# Side-chain swaps in an antibody Fv against an Elusimicrobiota response regulatory domain

Target, a response regulatory domain-containing protein (possibly a single domain of it) from unclassified Elusimicrobiota: MPAPVYILIVDDDPMILDLMTATLESAGYRVTTATDAWQEVVQAQGLKIGLVISDIQMPGVGTGVDAVKHLRSLPTISPLLPVIFMTGLSLERAREMIPKDPKIRLIGKPLNFEELRVAIRELTGIDRPL

Starting Fv: VH: EVQLQQSGPELVKPGASVKMSCKASGYSFTMYAIHWVKQKPGQGLEWIGYIFPENGNTKYNEKFKGKATLTSDKSSSTAYMELSSLTSEDSAVYYCARGSDDTYWGQGTLVTVSA VL: DIVMTQSPATLSVTPGDRVSLSCRASQSNGKVVHWYRQKSHESPRLLIKYTSERASGIPSRFSGSGSGSDFTLSINSVEPEDVGVYYCQNYGNNVLTFGSGTKLEIK

The two are predicted to dock like this:
């Protein structure tokens, strides 16, 4: 039996984590969370992660972009791991910060769950109403 | 080539204030927090706090609230720390460091508080 | 508040010795640590990140391990340039905490 596949949500705002967890779990996804780039790396090593949804800018240590680059370099993580970045920055500025990569999508804050649904479908082929 | 260049040594009198700088280059200044760390002569490292230059938000170790004030200037890619009401206990080397999983440190600023 | 306690405080060794430096966190919660070495009159240098990953350019004689609240830095054959103070460091809840330090000396 293959191990469960999780969505990892990364944001320093606990209200964002709670909202996204509730929304994705009610749609049938398995979810785990992290509050910073350091924890993002730790959590991904402990579970089979099929998709990362991460804020770009977090205070403290590291960014979501740096964490994804690190994760994809690990021998236990696919270098093609799908990623959705969330940002409060303008999308133009945020696109300058993220890699040009067919397995990466960018959505703005405040979150639009229809945009999230589309991004998940484009990256994973799974289409569940949120 | 990430580089953090700190201002030079300071000799100051008790009761005064001092403001030191940490100029960043080689990366996008607003993407990472700048942490400040104290090291008294012959002693260990003590975290003071960070500033997140994108929005100016700060987090302080409780021990340094009221002692240290962290600011930054996006246009010059420079972070600052001001220490107030100096005493001999504030004599130390002060480091800035970029908050990342590949931490980069400045060279340190020596502050000597002497009557 | 997490306290990071390192032992021993000082370790005197001969080149070629295998050594282990201990770091204990006051709380266990799947935490990880970074390890730094500080040579005299220098800034700290990252050696090990995320408990067990060597930083870029760090020799293979350095290794890290641990989980929960107990972490170890090992040097399998100490060289004279390894003299310095070694610190473990944790980050969580936007608080960065350094260990008390272990001074490594050559006899």
């Amino acid at each position: 039996m293959p191990a469960p596949v999780y969505i990892l949500i990364v944001d320093d705002d606990p209200m964002i984590l709670d909202l996204m967890t509730a929304t994705l779990e009610s749609a049938g996804y398995r979810v785990t969370t992290a509050t910073d780039a350091w924890q993002e790396v730790v959590q991904a090593q402990g579970l089979k992660i099929g998709l990362v949804i991460s804020d770009i800018q977090m205070p403290g240590v590291g960014t979501g972009v740096d964490a994804v680059k690190h994760l994809r370099s690990l021998p236990t993580i696919s270098p093609l791991l799908p990623v959705i970045f969330m940002t409060g920055l303008s999308l133009e500025r945020a696109r300058e910060m993220i890699p040009k990569d067919p397995k990466i999508r960018l959505i703005g804050k405040p979150l639009n769950f229809e945009e999230l649904r589309v991004a998940i479908r484009e990256l994973t082929g799974i289409d569940r109403p949120l | 080539e990430v580089q953090l260049q700190q201002s030079g040594p300071e000799l100051v009198k008790p009761g005064a204030s001092v403001k030191m700088s940490c100029k960043a280059s080689g990366y996008s200044f607003t993407m990472y927090a700048i942490h400040w760390v104290k090291q008294k002569p012959g002693q260990g490292l003590e975290w003071i706090g960070y500033i997140f230059p994108e929005n100016g938000n700060t987090k302080y170790n409780e021990k340094f609230k009221g002692k240290a004030t962290l600011t930054s200037d996006k246009s010059s890619s420079t972070a600052y720390m001001e220490l107030s009401s100096l005493t001999s206990e504030d004599s130390a080397v002060y480091y800035c460091a970029r908050g990342s999983d590949d931490t980069y440190w400045g060279q340190g600023t020596l502050v000597t508080v002497s009557a | 508040d997490i306290v990071m306690t390192q032992s021993p405080a000082t370790l005197s060794v001969t080149p070629g010795d295998r050594v282990s430096l201990s770091c204990r966190a006051s709380q266990s919660n799947g935490k990880v640590v970074h390890w730094y070495r500080q040579k005299s009159h220098e800034s700290p240098r990252l050696l090990i990140k995320y408990t067990s990953e060597r930083a870029s350019g760090i020799p293979s004689r350095f290794s890290g391990s641990g989980s929960g609240s107990d972490f170890t830095l090992s040097i399998n054959s100490v060289e004279p340039e390894d003299v310095g103070v070694y610190y473990c460091q944790n980050y969580g809840n936007n608080v960065l905490t350094f260990g008390s330090g272990t001074k490594l000396e050559i006899k």

The site combines a target loop, Ile56 to Thr63, with a helical surface bearing Trp38, Val41 and His70. The heavy chain initially covers the loop, while the light chain gathers around Trp38. Residues labelled heavy or light belong to the binder, and all others to the target. Numbering is sequential along each chain and follows no antibody scheme. All structures and effects on binding are computed, not measured.

## Heavy Gly99 to Tyr and light Tyr50 to Trp

Heavy Gly99, in CDR-H3, makes a backbone-to-backbone hydrogen bond with Gly62. Light Tyr50, in CDR-L2, rests against Val41 and His70. This mutant is a predicted improvement on the starting design and becomes the running best.

Heavy Tyr99 keeps the hydrogen bond and adds contact with Val61, while light Trp50 retains its partners and reaches Trp38. Both larger side chains plausibly bury more nonpolar surface, but their contributions cannot be separated.

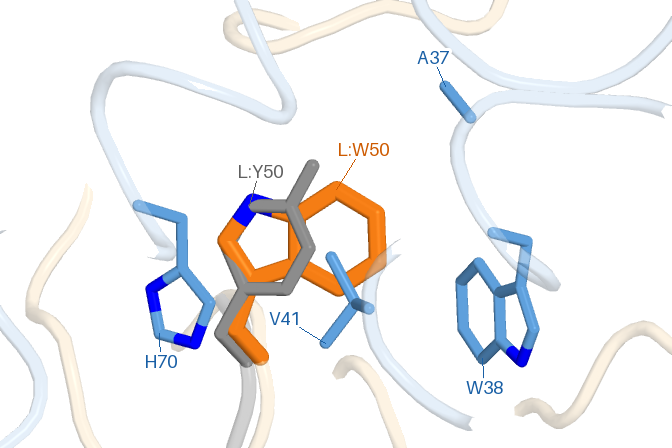
Light Tyr50 to Trp near Ala37, Trp38, Val41 and His70, with the old binder laid onto the new pose (old side chain gray, new orange, target residues blue). Here and below, any dashes link polar atoms that lie close in one sampled model; the text counts only contacts that most of the models share.

## Heavy Tyr99 to Met and light Trp50 to Thr

Heavy Tyr99 meets Val61 and Gly62, and light Trp50 lies against Trp38, Val41 and His70. Against the target, these swaps make for a much worse predicted binder.

The mutant cannot be placed reliably, so its contacts are unknown. Flexible Met and short Thr may be poor substitutes for broad rings, though either swap could be responsible.

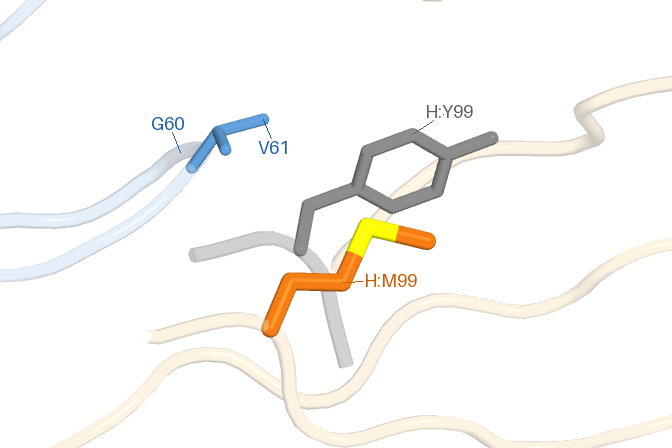
Heavy Tyr99 to Met, shown with Gly60 and Val61.

## Light His34 to Val

Light His34, in CDR-L1, sits against Trp38. The swap is expected to weaken the complex greatly.

Val still touches Trp38, but a hydrogen bond from heavy Ser28 to Arg93 disappears elsewhere. A flat imidazole may fit the indole better than a branched side chain does, although the contacts do not explain the size of the loss.

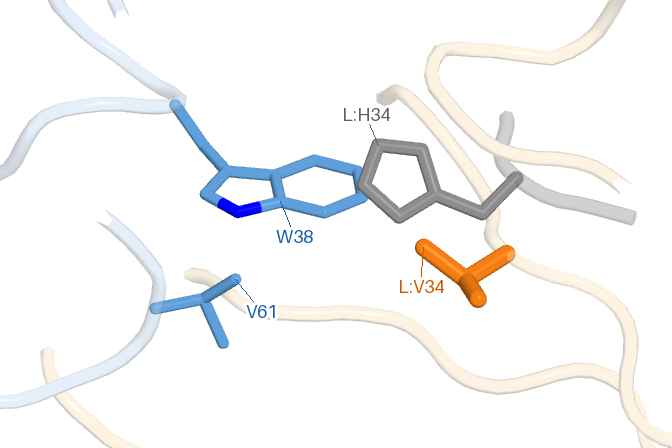
Light His34 to Val beside Trp38 and Val61.

## Light Leu96 to Phe

Light Leu96, in CDR-L3, only grazes Val61. Compared with the running best, the computed outcome is strongly negative for binding.

No dependable pose emerges. This position usually lies where the two antibody chains meet, so a rigid ring may crowd its neighbours.

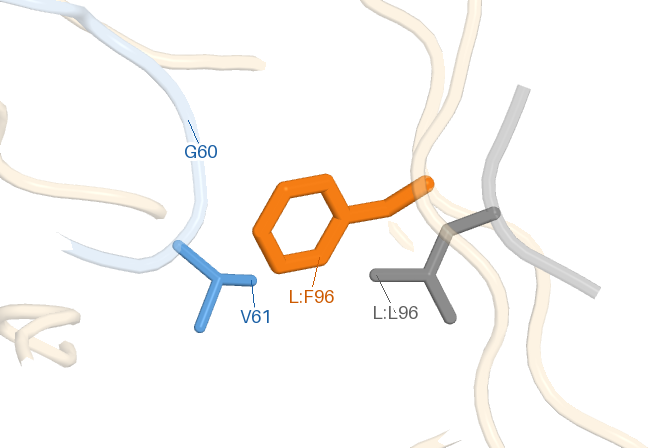
Light Leu96 to Phe, shown with Gly60 and Val61.

## Heavy Met31 to Asp and light Val32 to Leu

Heavy Met31, in CDR-H1, touches Gln57 and Met97, while light Val32 touches Trp38 and Val42. Introducing both swaps sharply lowers the predicted affinity.

The binding mode becomes uncertain. Asp would bring a charge beside nonpolar Met97, and Leu may be too long for the space beside Trp38; neither is tested alone.

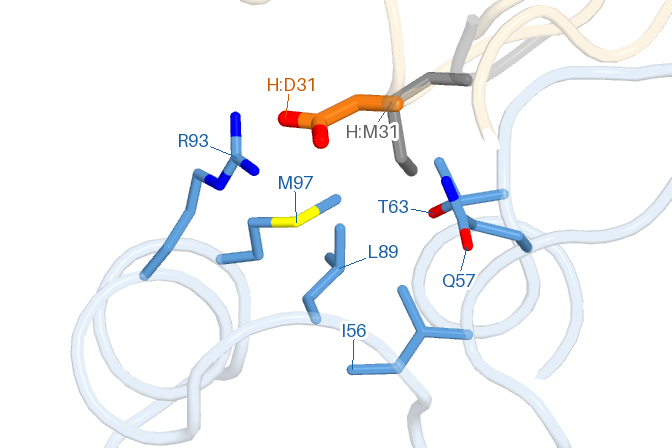
Heavy Met31 to Asp, shown with Ile56, Gln57, Thr63, Leu89, Arg93 and Met97.

## Heavy Phe52 to Ile

Heavy Phe52, in CDR-H2, lies along Gln57, Met58 and Pro59. The mutant is a large predicted regression from the running best.

Its position on the target is unresolved. Aromatic faces pair well with proline rings and peptide backbone, so hydrophobicity alone is probably insufficient here.

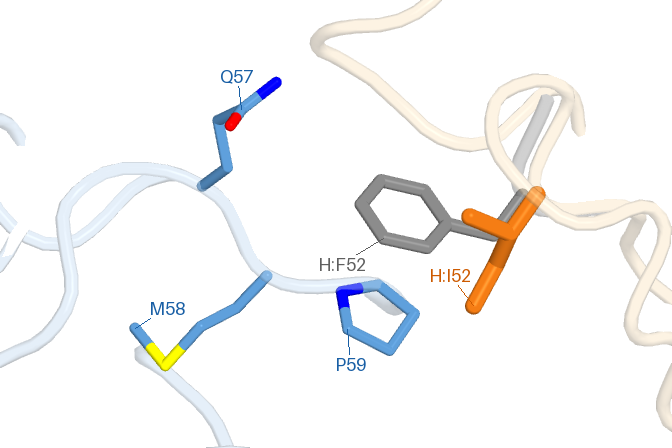
Heavy Phe52 to Ile near Gln57, Met58 and Pro59, with the mutant laid onto the earlier design's pose.

## Light Trp50 to Met and light Tyr91 to Arg

Light Trp50 covers Trp38, Val41 and His70. Light Tyr91, in CDR-L3, bridges the two parts of the site, touching Asp36, Trp38, Gly60 and Val61. Together the swaps make for a far poorer binder in the prediction.

No trustworthy complex is obtained. Removing both rings around Trp38 and bringing a charge near Val61 could each contribute.

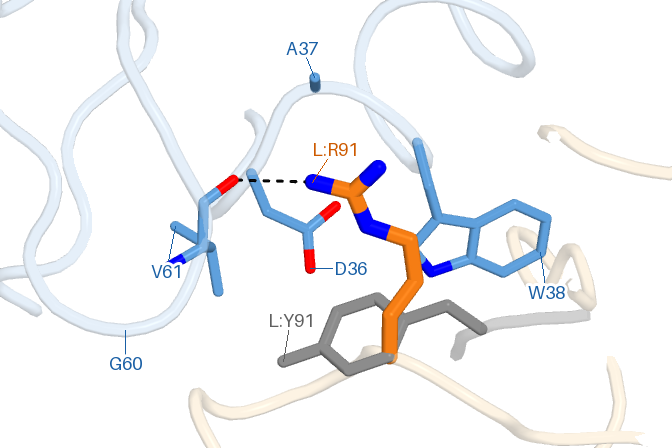
Light Tyr91 to Arg, shown with Asp36, Ala37, Trp38, Gly60 and Val61.

## Light Val32 to Ala and light Trp50 to Tyr

Light Val32 contacts Trp38 and Val42, and light Trp50, which here reverts to its starting identity, contacts Trp38, Val41 and His70. The pair is expected to destabilize the complex severely.

The pose is too uncertain to interpret. Both side chains shrink, which may leave Trp38 poorly enclosed, but the loss cannot be assigned to either one.

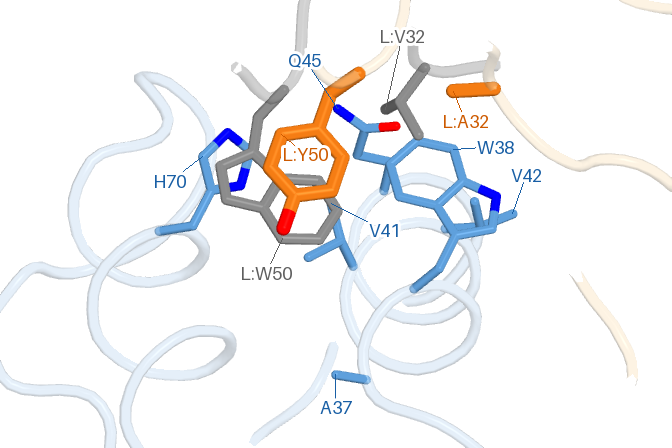
Light Trp50 to Tyr and light Val32 to Ala, shown with Ala37, Trp38, Val41, Val42, Gln45 and His70.

## Heavy Ser100 to Pro

Heavy Ser100, in CDR-H3, makes only glancing contact with Gly62 and Asp66. Relative to the running best, the computed effect on binding is heavily unfavorable.

Pro presses against Val61 and Gly62, but heavy His35 loses its packing with Gly60. The constrained backbone may shift the fit to the target loop, outweighing the added local contact.

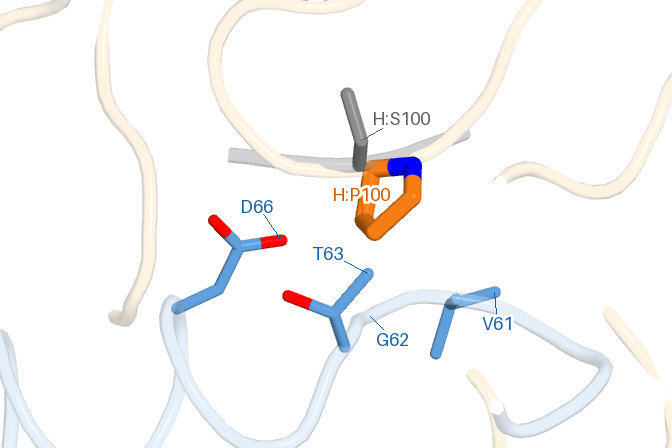
Heavy Ser100 to Pro near Val61, Gly62, Thr63 and Asp66.

## Light Tyr91 to Lys

Light Tyr91 lies among Asp36, Trp38, Gly60 and Val61. Introducing Lys alone greatly reduces the modelled affinity.

The mutant has no well-defined placement. As with the Arg-containing mutant, a possible attraction to Asp36 apparently cannot make up for the lost ring against Trp38 and Val61.

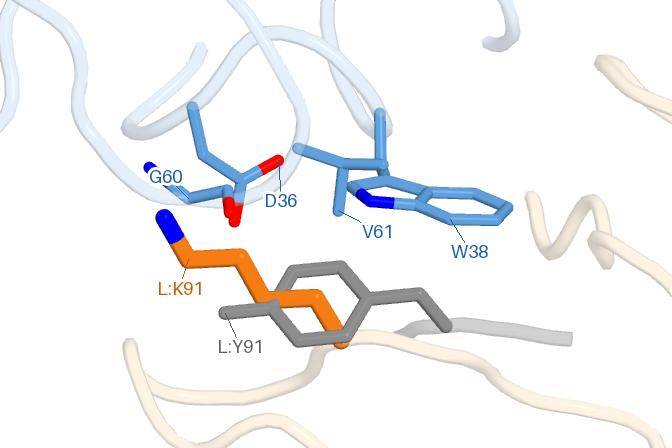
Light Tyr91 to Lys, shown with Asp36, Trp38, Gly60 and Val61.

## Heavy Ser100 to Asn

Heavy Ser100 sits at the edge of contact with Gly62 and Asp66. This mutant is a predicted step back from the running best, though a milder one than Pro.

Asn brushes the same residues, and the hydrogen bond from heavy Ser28 to Arg93 is lost. The local contacts offer no explanation, but both results at this position suggest that small Ser suits the loop's shape.

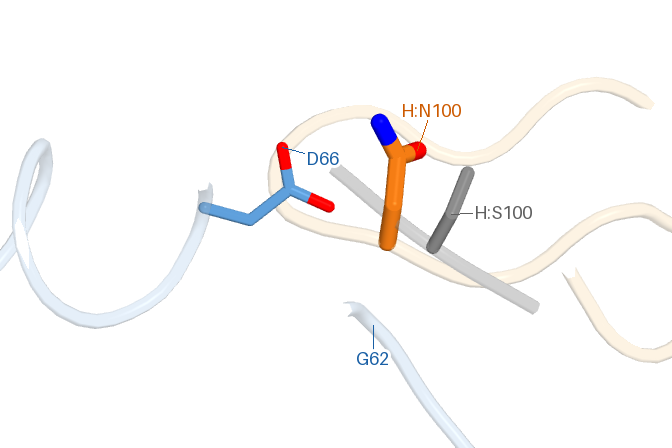
Heavy Ser100 to Asn near Gly62 and Asp66.

## Heavy Asp101 to Phe

Heavy Asp101, in CDR-H3, forms a salt bridge with Lys69. It also lies against Asp66, making a backbone hydrogen bond but bringing like charges close together. Against the target, the swap makes for a better predicted binder, and the mutant becomes the running best.

Phe settles among Ala37, Val41, Val61, Gly62, Asp66, Ala67 and His70. Heavy Tyr32 also gains contact with Gly62 and Asp66, hydrogen bonding to the latter. Filling a largely nonpolar hollow and relieving repulsion probably outweigh the lost salt bridge.

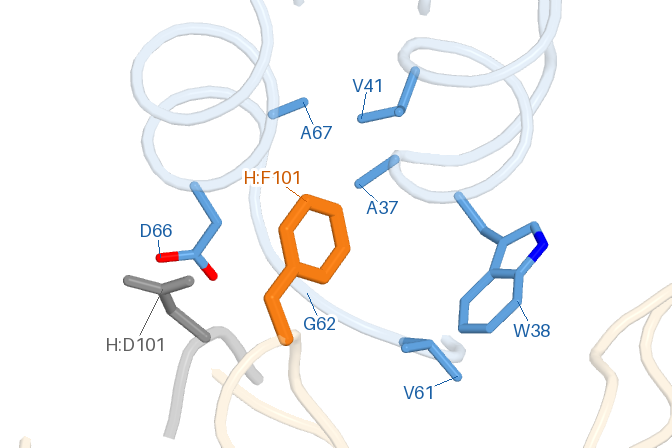
Heavy Asp101 to Phe, shown with Ala37, Trp38, Val41, Val61, Gly62, Asp66 and Ala67.

## Heavy Thr30 to Tyr and heavy Phe52 to Leu

Heavy Thr30 hydrogen bonds to Gln57 through its backbone, and heavy Phe52 spans Gln57, Met58 and Pro59. These swaps are expected to weaken the complex.

Heavy Tyr30 keeps the backbone bond, but heavy Leu52 reaches only Gln57. Packing is also lost between heavy Met31 and Gln57, heavy Tyr32 and Gly62, and heavy Ala33 and Gly60. Given the Ile result, the missing ring is the likelier cause, although heavy Tyr30 may contribute.

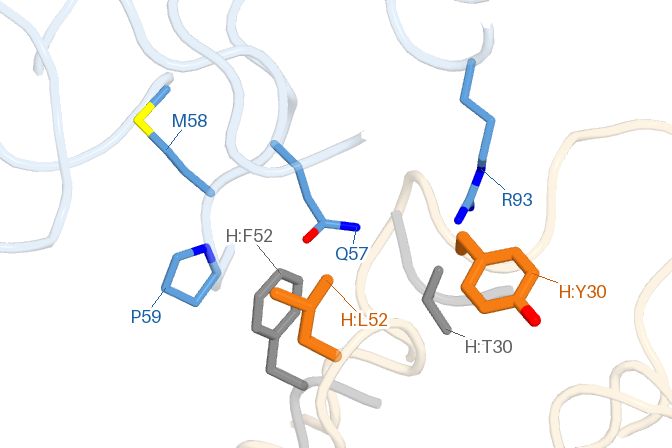
Heavy Phe52 to Leu and heavy Thr30 to Tyr, shown with Gln57, Met58, Pro59 and Arg93.

## Heavy Tyr99 to Phe

Heavy Tyr99 leans on Val61 and shares a backbone hydrogen bond with Gly62. Compared with the running best, the computed outcome is positive for binding, and the swap is kept.

Phe only skims Gly60, Val61 and Gly62, and heavy Phe101 loses its contact with Val61. These contacts do not account for the gain. Removing a hydroxyl that is costly to bury is one possibility.

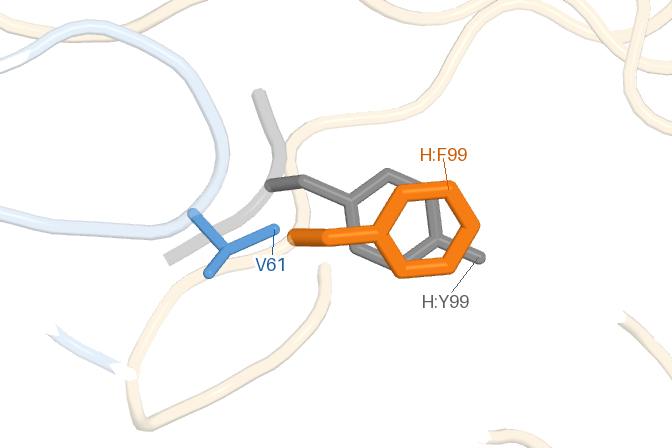
Heavy Tyr99 to Phe beside Val61.

## The final design

The best design overall carries heavy Phe99, heavy Phe101 and light Trp50. It is predicted to bind far better than the starting Fv, with a confidently modelled interface.

Final Fv: VH: EVQLQQSGPELVKPGASVKMSCKASGYSFTMYAIHWVKQKPGQGLEWIGYIFPENGNTKYNEKFKGKATLTSDKSSSTAYMELSSLTSEDSAVYYCARFSFDTYWGQGTLVTVSA VL: DIVMTQSPATLSVTPGDRVSLSCRASQSNGKVVHWYRQKSHESPRLLIKWTSERASGIPSRFSGSGSGSDFTLSINSVEPEDVGVYYCQNYGNNVLTFGSGTKLEIK

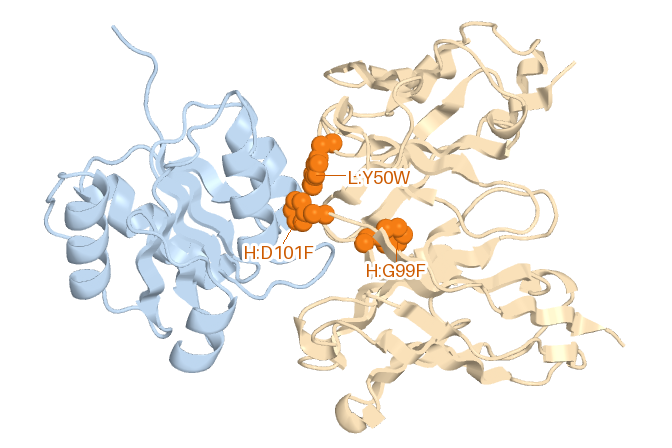
The whole final complex, with the target pale blue, the binder pale orange and the side chains that differ from the start as orange spheres.

## What the target wants from a binder

On the helical surface, the predictions favor enclosing Trp38 with light Val32, His34, Trp50 and Tyr91, although the choices at light 32 and 50 rest on paired swaps. Heavy 101 is best served by a nonpolar ring reaching Ala37, Val41, Ala67 and His70.

Along the target loop, they favor an aromatic at heavy 52 against Pro59, Phe over Tyr at heavy 99, and small Ser at heavy 100. Hydrogen bonds complete the modelled interface: heavy Ser28 to Arg93, heavy Thr30 and Glu54 to Gln57, heavy Tyr32 to Asp66, heavy His35 to Gly60, and light Glu53 to His70.

The predictions disfavor aliphatic replacements for the rings at heavy 52 and light 34, a positive charge at light 91, Phe at light 96, Pro or Asn at heavy 100, and an acid at heavy 101 beside Asp66.